User: The target is the bacterial copper resistance protein CopC.

Target sequence: MKLRHRISAAASVALALWVAEPAAAHHSFAPYEPDVQFQLDGVVTKYQWLNPHVYIEMDVTDEHGETKHWLIEGANPGILNRVGWKWNMLAEGDRISVIVSPLRNGEPGALLKALRLEDGRIFSNGGPAGPARIPWDQPKEATP

Starting nanobody, numbered sequentially rather than by an antibody scheme: EVQLVESGGGLVQAGGSLRLSCVASGITGFSNVMAWYRQPPGNERDWVATIWGGVLQYADSVKGRFTVSRDNAKNTLYLQMNSLEPEDTATYYCWDPLRIIWGQGTLVTVSS

Folding the sequences together gives this model.
Amino acid sequence: MKLRHRISAAASVALALWVAEPAAAHHSFAPYEPDVQFQLDGVVTKYQWLNPHVYIEMDVTDEHGETKHWLIEGANPGILNRVGWKWNMLAEGDRISVIVSPLRNGEPGALLKALRLEDGRIFSNGGPAGPARIPWDQPKEATP
Amino acid sequence: EVQLVESGGGLVQAGGSLRLSCVASGITGFSNVMAWYRQPPGNERDWVATIWGGVLQYADSVKGRFTVSRDNAKNTLYLQMNSLEPEDTATYYCWDPLRIIWGQGTLVTVSS
Repeated sequence: MKLRHRISAAASVALALWVAEPAAAHHSFAPYEPDVQFQLDGVVTKYQWLNPHVYIEMDVTDEHGETKHWLIEGANPGILNRVGWKWNMLAEGDRISVIVSPLRNGEPGALLKALRLEDGRIFSNGGPAGPARIPWDQPKEATP
Repeated sequence: EVQLVESGGGLVQAGGSLRLSCVASGITGFSNVMAWYRQPPGNERDWVATIWGGVLQYADSVKGRFTVSRDNAKNTLYLQMNSLEPEDTATYYCWDPLRIIWGQGTLVTVSS
């Protein structure tokens, strides 16, 4: 409905970025910083199984109760189906963890590398974005 | 409310060393992931290093010369820069991607 129109506009922007990058197809992720990866833990607010990209929206709440709304871009449905995702796998209220690469501009948007469900099942993004390269659940403070 | 302030930049001869510091203010301190970036004069910001928990990652151009570390008790992130080259000349920034805040930057000039 209304959200699908906004996703179509986002797809148009992605297409423009694709055309502007002559170096290779693997540059389709130009607005993200692929070498920076980290984990987000939060609650799903929306799961959009759409072309050309699947989106997860989630709320991430810090230890002081402040919440930021993140928009997580995944691969297209065809790629995600191949690596085990389902159109109905997530719903509003689900607790999840993701490994992501952030937008370079510092907005709360990111490119998906991996998803972990509350039951511990792990799914990759499957596409040319490349795999998660960090382990899950790293403590903030070093252990002896 | 949370601010990041870099320090330790300056003029150094090629082959020299500098240690940059980034101090986080506020109740929470640093996020579990922090990064260093640099912006050479007239160019875009380039990624330098990331620390996520105990996992360290580096750009190819600085591997073996730069080391990122942090002291959570002092809310301080460090970048130790050794074997500096003129190409390392840039304003260096620390970044908290979870809070979506950047530091103000500290200038490093490496002279021949």

Reply: All structures and binding outcomes here are predictions, with no experimental measurements behind them.

User: What does R99E do in the binder's CDR3?

Reply: Predicted affinity is about the same, so the starting design remains the running best. Arg99 only grazes the target's Glu63 and Lys68. Glu99 forms a salt bridge and a backbone hydrogen bond with Lys68, but sits near the target's negatively charged Asp62. Attraction and repulsion may cancel.

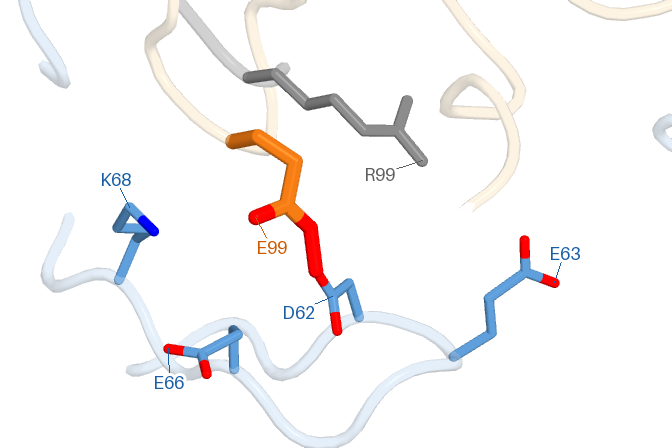
R99E beside Asp62, Glu63, Glu66 and Lys68, with the old side chain gray, the new one orange and target residues blue. Dashes in these pictures mark polar contacts in a single prediction; the description keeps to bonds found in a majority of the models.

User: What about F30L in CDR1?

Reply: Predicted binding is stronger, and this variant becomes the running best. Both the aromatic phenylalanine and the smaller leucine hydrogen-bond through their backbone to the target's Lys140, so the contacts do not explain the gain.

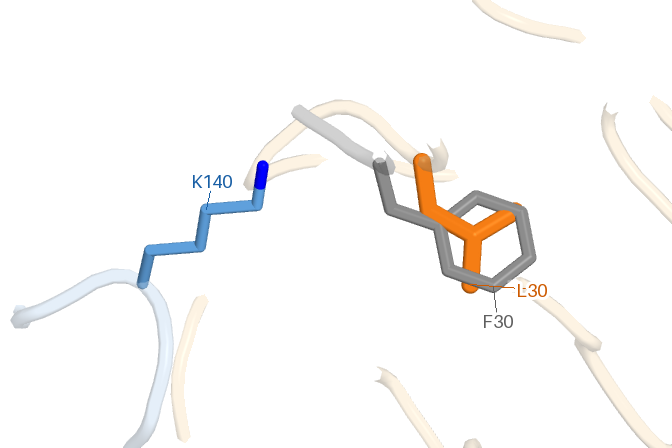
F30L next to target Lys140.

User: How does L98M in CDR3 fare?

Reply: It is expected to reduce affinity, so Leu98 stays. Leucine rests against the target's Phe38 and makes a backbone hydrogen bond to Lys68. Methionine trades these for contact with target Leu40, while binder Arg99 gains a hydrogen bond to target His64. Branched leucine may fit beside Phe38 better than a long, flexible chain.

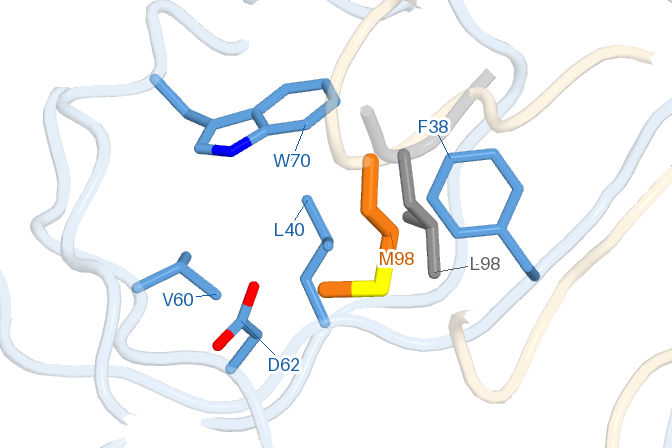
L98M among target Phe38, Leu40, Val60, Asp62 and Trp70.

User: And G53S in CDR2?

Reply: The modelled interaction gets much weaker, and the mutation is dropped. Gly53 lightly brushes the target loop at Gln138, Pro139, Lys140 and Ala142. With serine, the binder cannot be placed reliably. Perhaps there is no room for a side chain, or the turn needs glycine's flexibility.

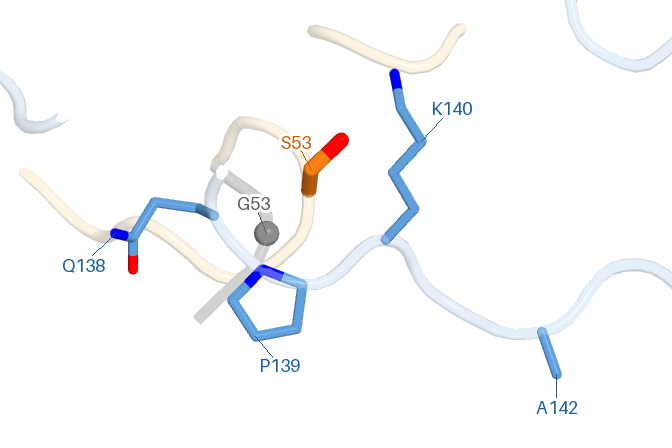
G53S near target Gln138, Pro139, Lys140 and Ala142.

User: What happens with T28N in CDR1 plus L98D in CDR3?

Reply: Predicted affinity is far lower, and neither is kept. In the running best, Thr28 lies against the target's His64 and Leu98 against its Phe38; the variant has no dependable binding geometry. Putting a charge beside a hydrophobic ring is plausibly costly, but the two mutations' effects cannot be separated.

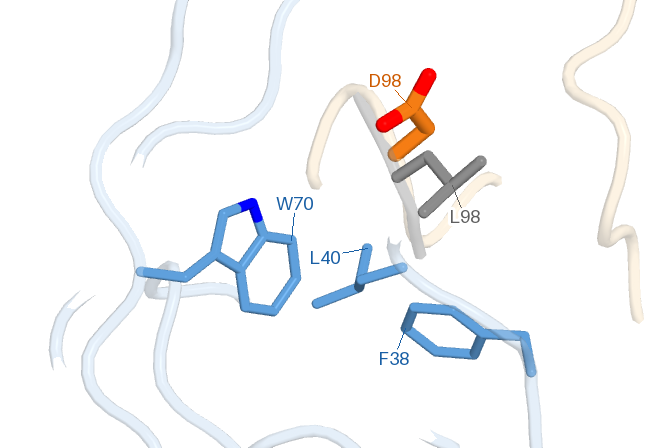
L98D near target Phe38, Leu40 and Trp70, with the variant laid onto the earlier design's pose.

User: What does N32L do in CDR1?

Reply: This variant is expected to be a much weaker binder and is set aside. Asn32 hydrogen-bonds to the backbone of target Gln138 and touches Lys140. Leucine's side chain cannot make that bond, which may be why no convincing complex emerges.

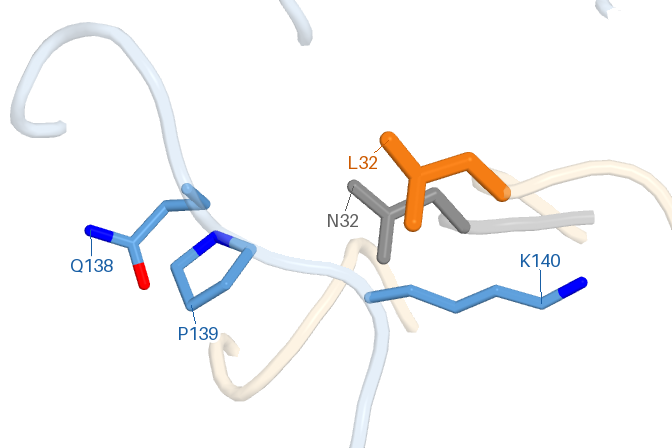
N32L beside target Gln138, Pro139 and Lys140.

User: How about I51L and V55W together in CDR2?

Reply: The pair is expected to enhance affinity, and both join F30L in the running best. Ile51 has no consistent target contact, and Leu51 just reaches Pro144. Val55 touches target Pro135 and Gln138, whereas Trp55 covers Ile134 and Pro135. Binder Trp52 also gains a hydrogen bond to the Pro135 backbone. A broad ring probably suits this nonpolar patch, though neither mutation is tested alone.

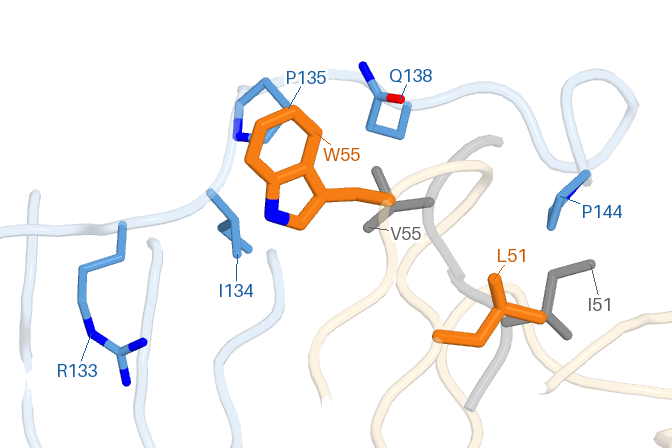
V55W and I51L with target Arg133, Ile134, Pro135, Gln138 and Pro144.

User: What comes of V33I in CDR1 with I100Y in CDR3?

Reply: Predicted binding is much weaker, so the running best stands. Val33 contacts target Phe38, and Ile100 nestles among target Lys68, Trp70, Gly106, Glu107 and Pro108. The variant's placement is uncertain. Both replacements are larger, so either could crowd a snug site.

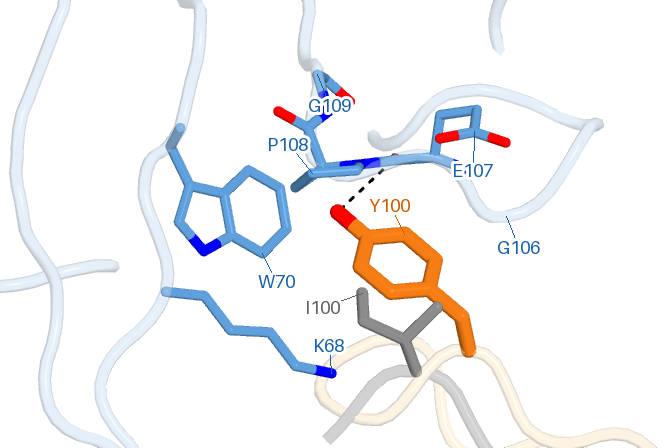
I100Y amid target Lys68, Trp70 and the loop from Gly106 to Gly109.

User: And W95K in CDR3?

Reply: Predicted affinity is essentially unchanged, and Trp95 is retained. Tryptophan lies against target Val36, Pro102 and Gly106, while lysine only skims Leu103 and Gly106. Elsewhere, binder Gln57 gains a hydrogen bond to the target's Gln37 backbone, and binder Arg99 a salt bridge with Asp62. These may offset the lost packing.

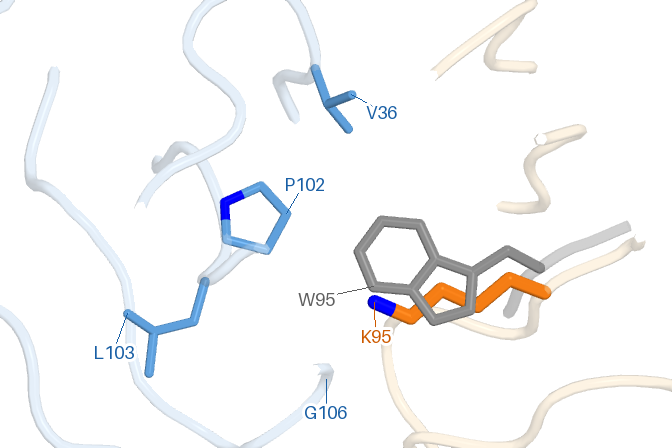
W95K near target Val36, Pro102, Leu103 and Gly106.

User: What do I27Y and V33Q do in CDR1?

Reply: Together they are expected to reduce affinity sharply, and both are discarded. Ile27 touches target His64, but Tyr27 finds no steady partner. Gln33 exchanges valine's contact with target Phe38 for a hydrogen bond to the Gln39 backbone. The binder shifts, its Leu30 losing the bond to Lys140 and its Leu98 leaving Phe38. The new polar contact seems poor compensation, although either mutation could drive the shift.

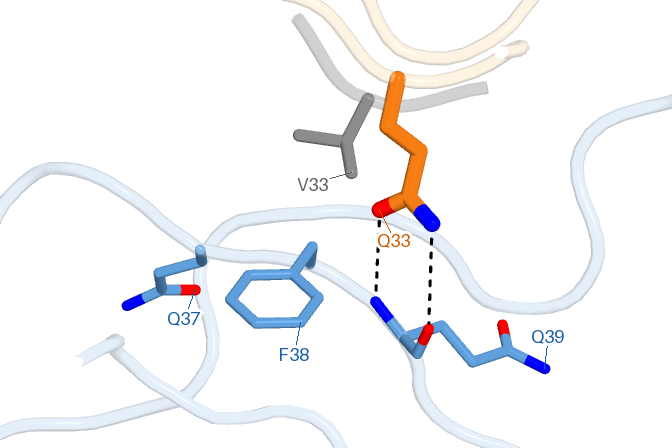
V33Q beside target Gln37, Phe38 and Gln39.

User: What about N32R in CDR1?

Reply: The modelled interaction gets stronger, and Arg32 enters the running best. It gives up asparagine's bond to the target's Gln138 backbone, forms a salt bridge with Asp41, and lies along Pro139 and Lys140. Binder Gln57 gains a bond to the target's Gln37 backbone, while binder Ile100 loses contact with Glu107. Given the leucine result, this position appears to favor a side chain that can reach a polar partner.

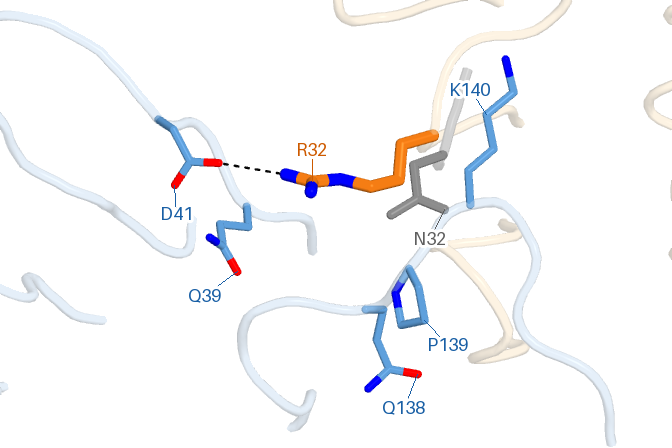
N32R with target Gln39, Asp41, Gln138, Pro139 and Lys140.

User: How does R32P fare alongside G54A in CDR2?

Reply: Predicted affinity is much lower, so neither carries forward. Pro32 still touches target Lys140 but loses the Asp41 salt bridge and Pro139 contact. Where Gly54 only brushes the target, Ala54 makes a backbone hydrogen bond to Gln138, and binder Trp102 gains contact with target Gly106. The lost charge or proline's rigidity may outweigh these additions, but alanine could also contribute.

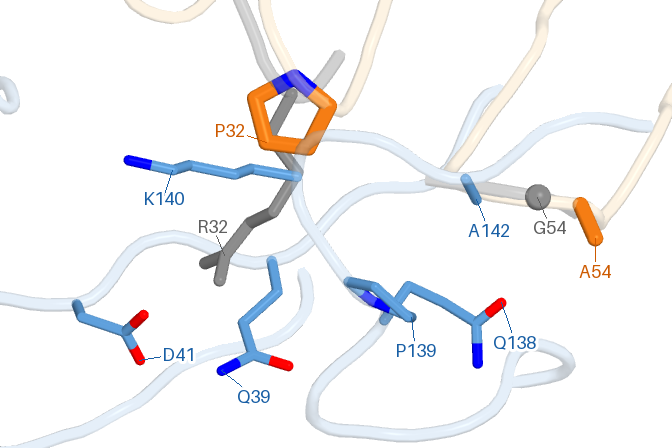
R32P and G54A near target Asp41, Gln138, Pro139 and Lys140.

User: And T28R in CDR1?

Reply: This variant is expected to be a weaker binder, and Thr28 stays. Arginine keeps threonine's contact with target His64 and adds packing and a salt bridge with Glu66. The contacts do not account for the decline; an extra salt bridge is no guarantee of a gain.

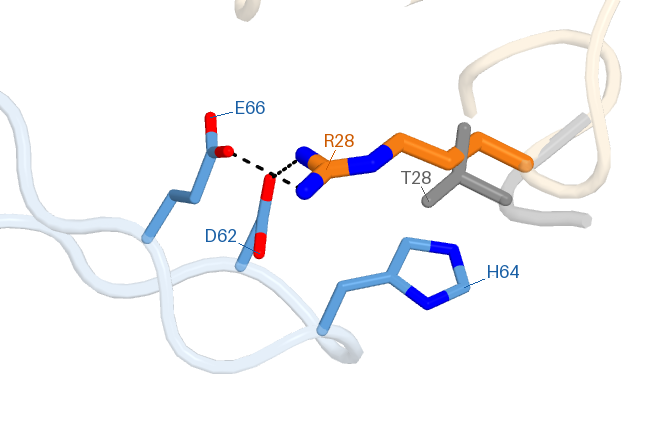
T28R beside target Asp62, His64 and Glu66.

User: What happens with L30S in CDR1 and P97V in CDR3?

Reply: The modelled interaction gets far weaker, leaving the running best as it is. Ser30 preserves the backbone bond to target Lys140, and Val97 touches target Phe38 as proline does. With the same partners on both sides, the cause is unclear, though either mutation might alter loop shape or stability.

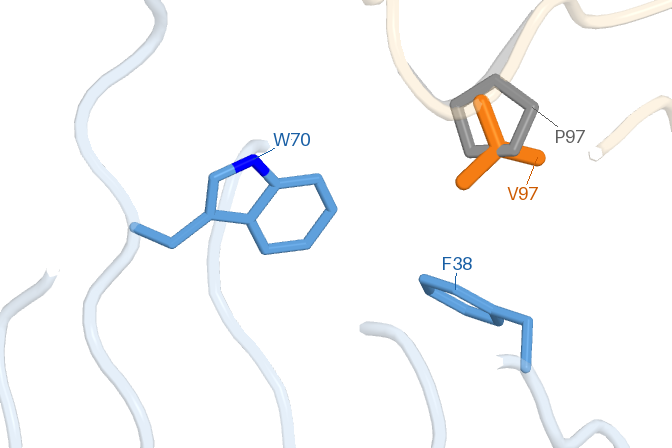
P97V near target Phe38 and Trp70, with the old binder laid onto the new pose.

User: What does G53Y do in CDR2?

Reply: Predicted binding is far weaker, so Gly53 remains. Glycine sits at the edge of target Gln138, Pro139 and Ala142, and the tyrosine variant has no reliable docked position. Since small serine and bulky tyrosine fare alike, the site probably depends on glycine's tiny size or backbone freedom.

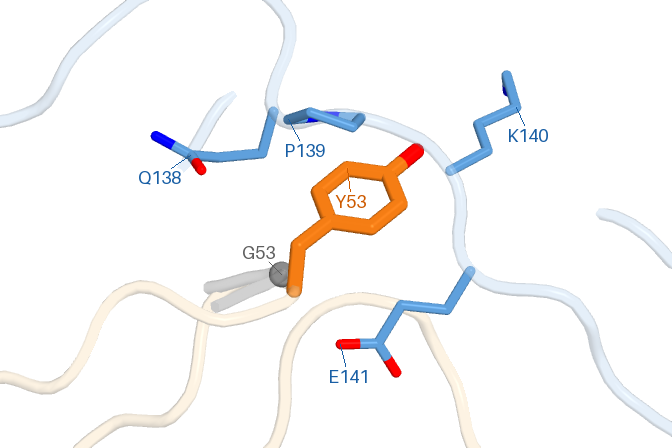
G53Y beside target Gln138, Pro139, Lys140 and Glu141.

User: How about S31N in CDR1 with I100V in CDR3?

Reply: Predicted affinity is higher, making this variant the running best. Ser31 has no stable target contact, whereas Asn31 touches and hydrogen-bonds to Asp62. The smaller Val100 keeps target Lys68 and Pro108 but lets go of Trp70. Binder Gly29 gains a backbone bond to target His64, and binder Leu98 and Trp102 now meet target Asp62 and Gly106, respectively. Closer engagement around Asp62 may help, but the credit belongs to the pair.

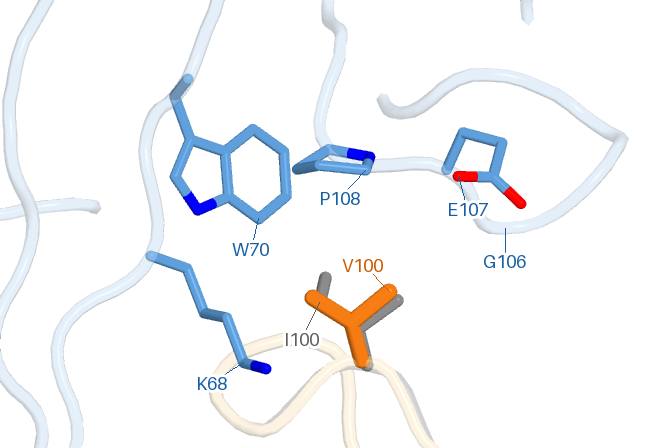
I100V among target Lys68, Trp70, Gly106, Glu107 and Pro108.

User: Which design is best overall?

Reply: The one carrying F30L, S31N, N32R, I51L, V55W and I100V. Its predicted binding is far stronger than the starting nanobody's, and its interface is modelled with confidence.

Final sequence: EVQLVESGGGLVQAGGSLRLSCVASGITGLNRVMAWYRQPPGNERDWVATLWGGWLQYADSVKGRFTVSRDNAKNTLYLQMNSLEPEDTATYYCWDPLRVIWGQGTLVTVSS

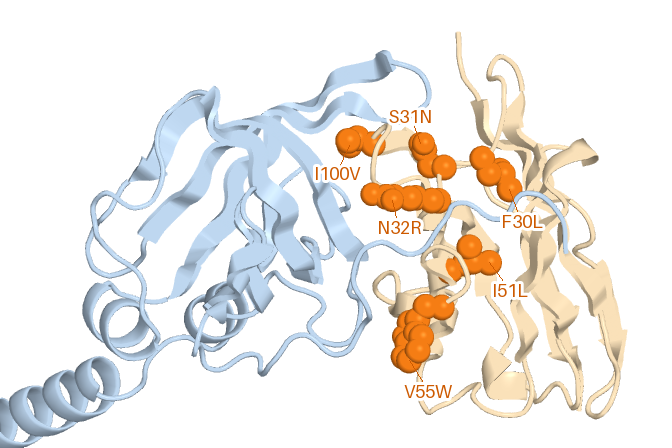
The final complex, with CopC pale blue, the binder pale orange and side chains that differ from the start as orange spheres.

User: What does CopC want from a binder?

Reply: The predictions favor hydrophobic packing flanked by well-placed polar contacts. Binder Val33, Trp95 and Pro97 gather around target Phe38, although position 95 tolerates lysine. The binder's aromatic Trp52 and Trp55 cover the target's Ile134 and Pro135 stretch, and a compact aliphatic residue at binder position 100 meets Lys68 and Pro108. For the target's acidic residues, they favor a long, positive side chain at binder position 32 to reach Asp41, with binder Asn31 and Arg99 engaging Asp62.

They also favor keeping the binder's Gly53, Thr28 and Leu98, and avoiding a nonpolar residue at 32. Larger side chains at 33 and 100, aspartate at 98, and Ser30 with Val97 look unfavorable too, though that evidence comes only from paired mutations.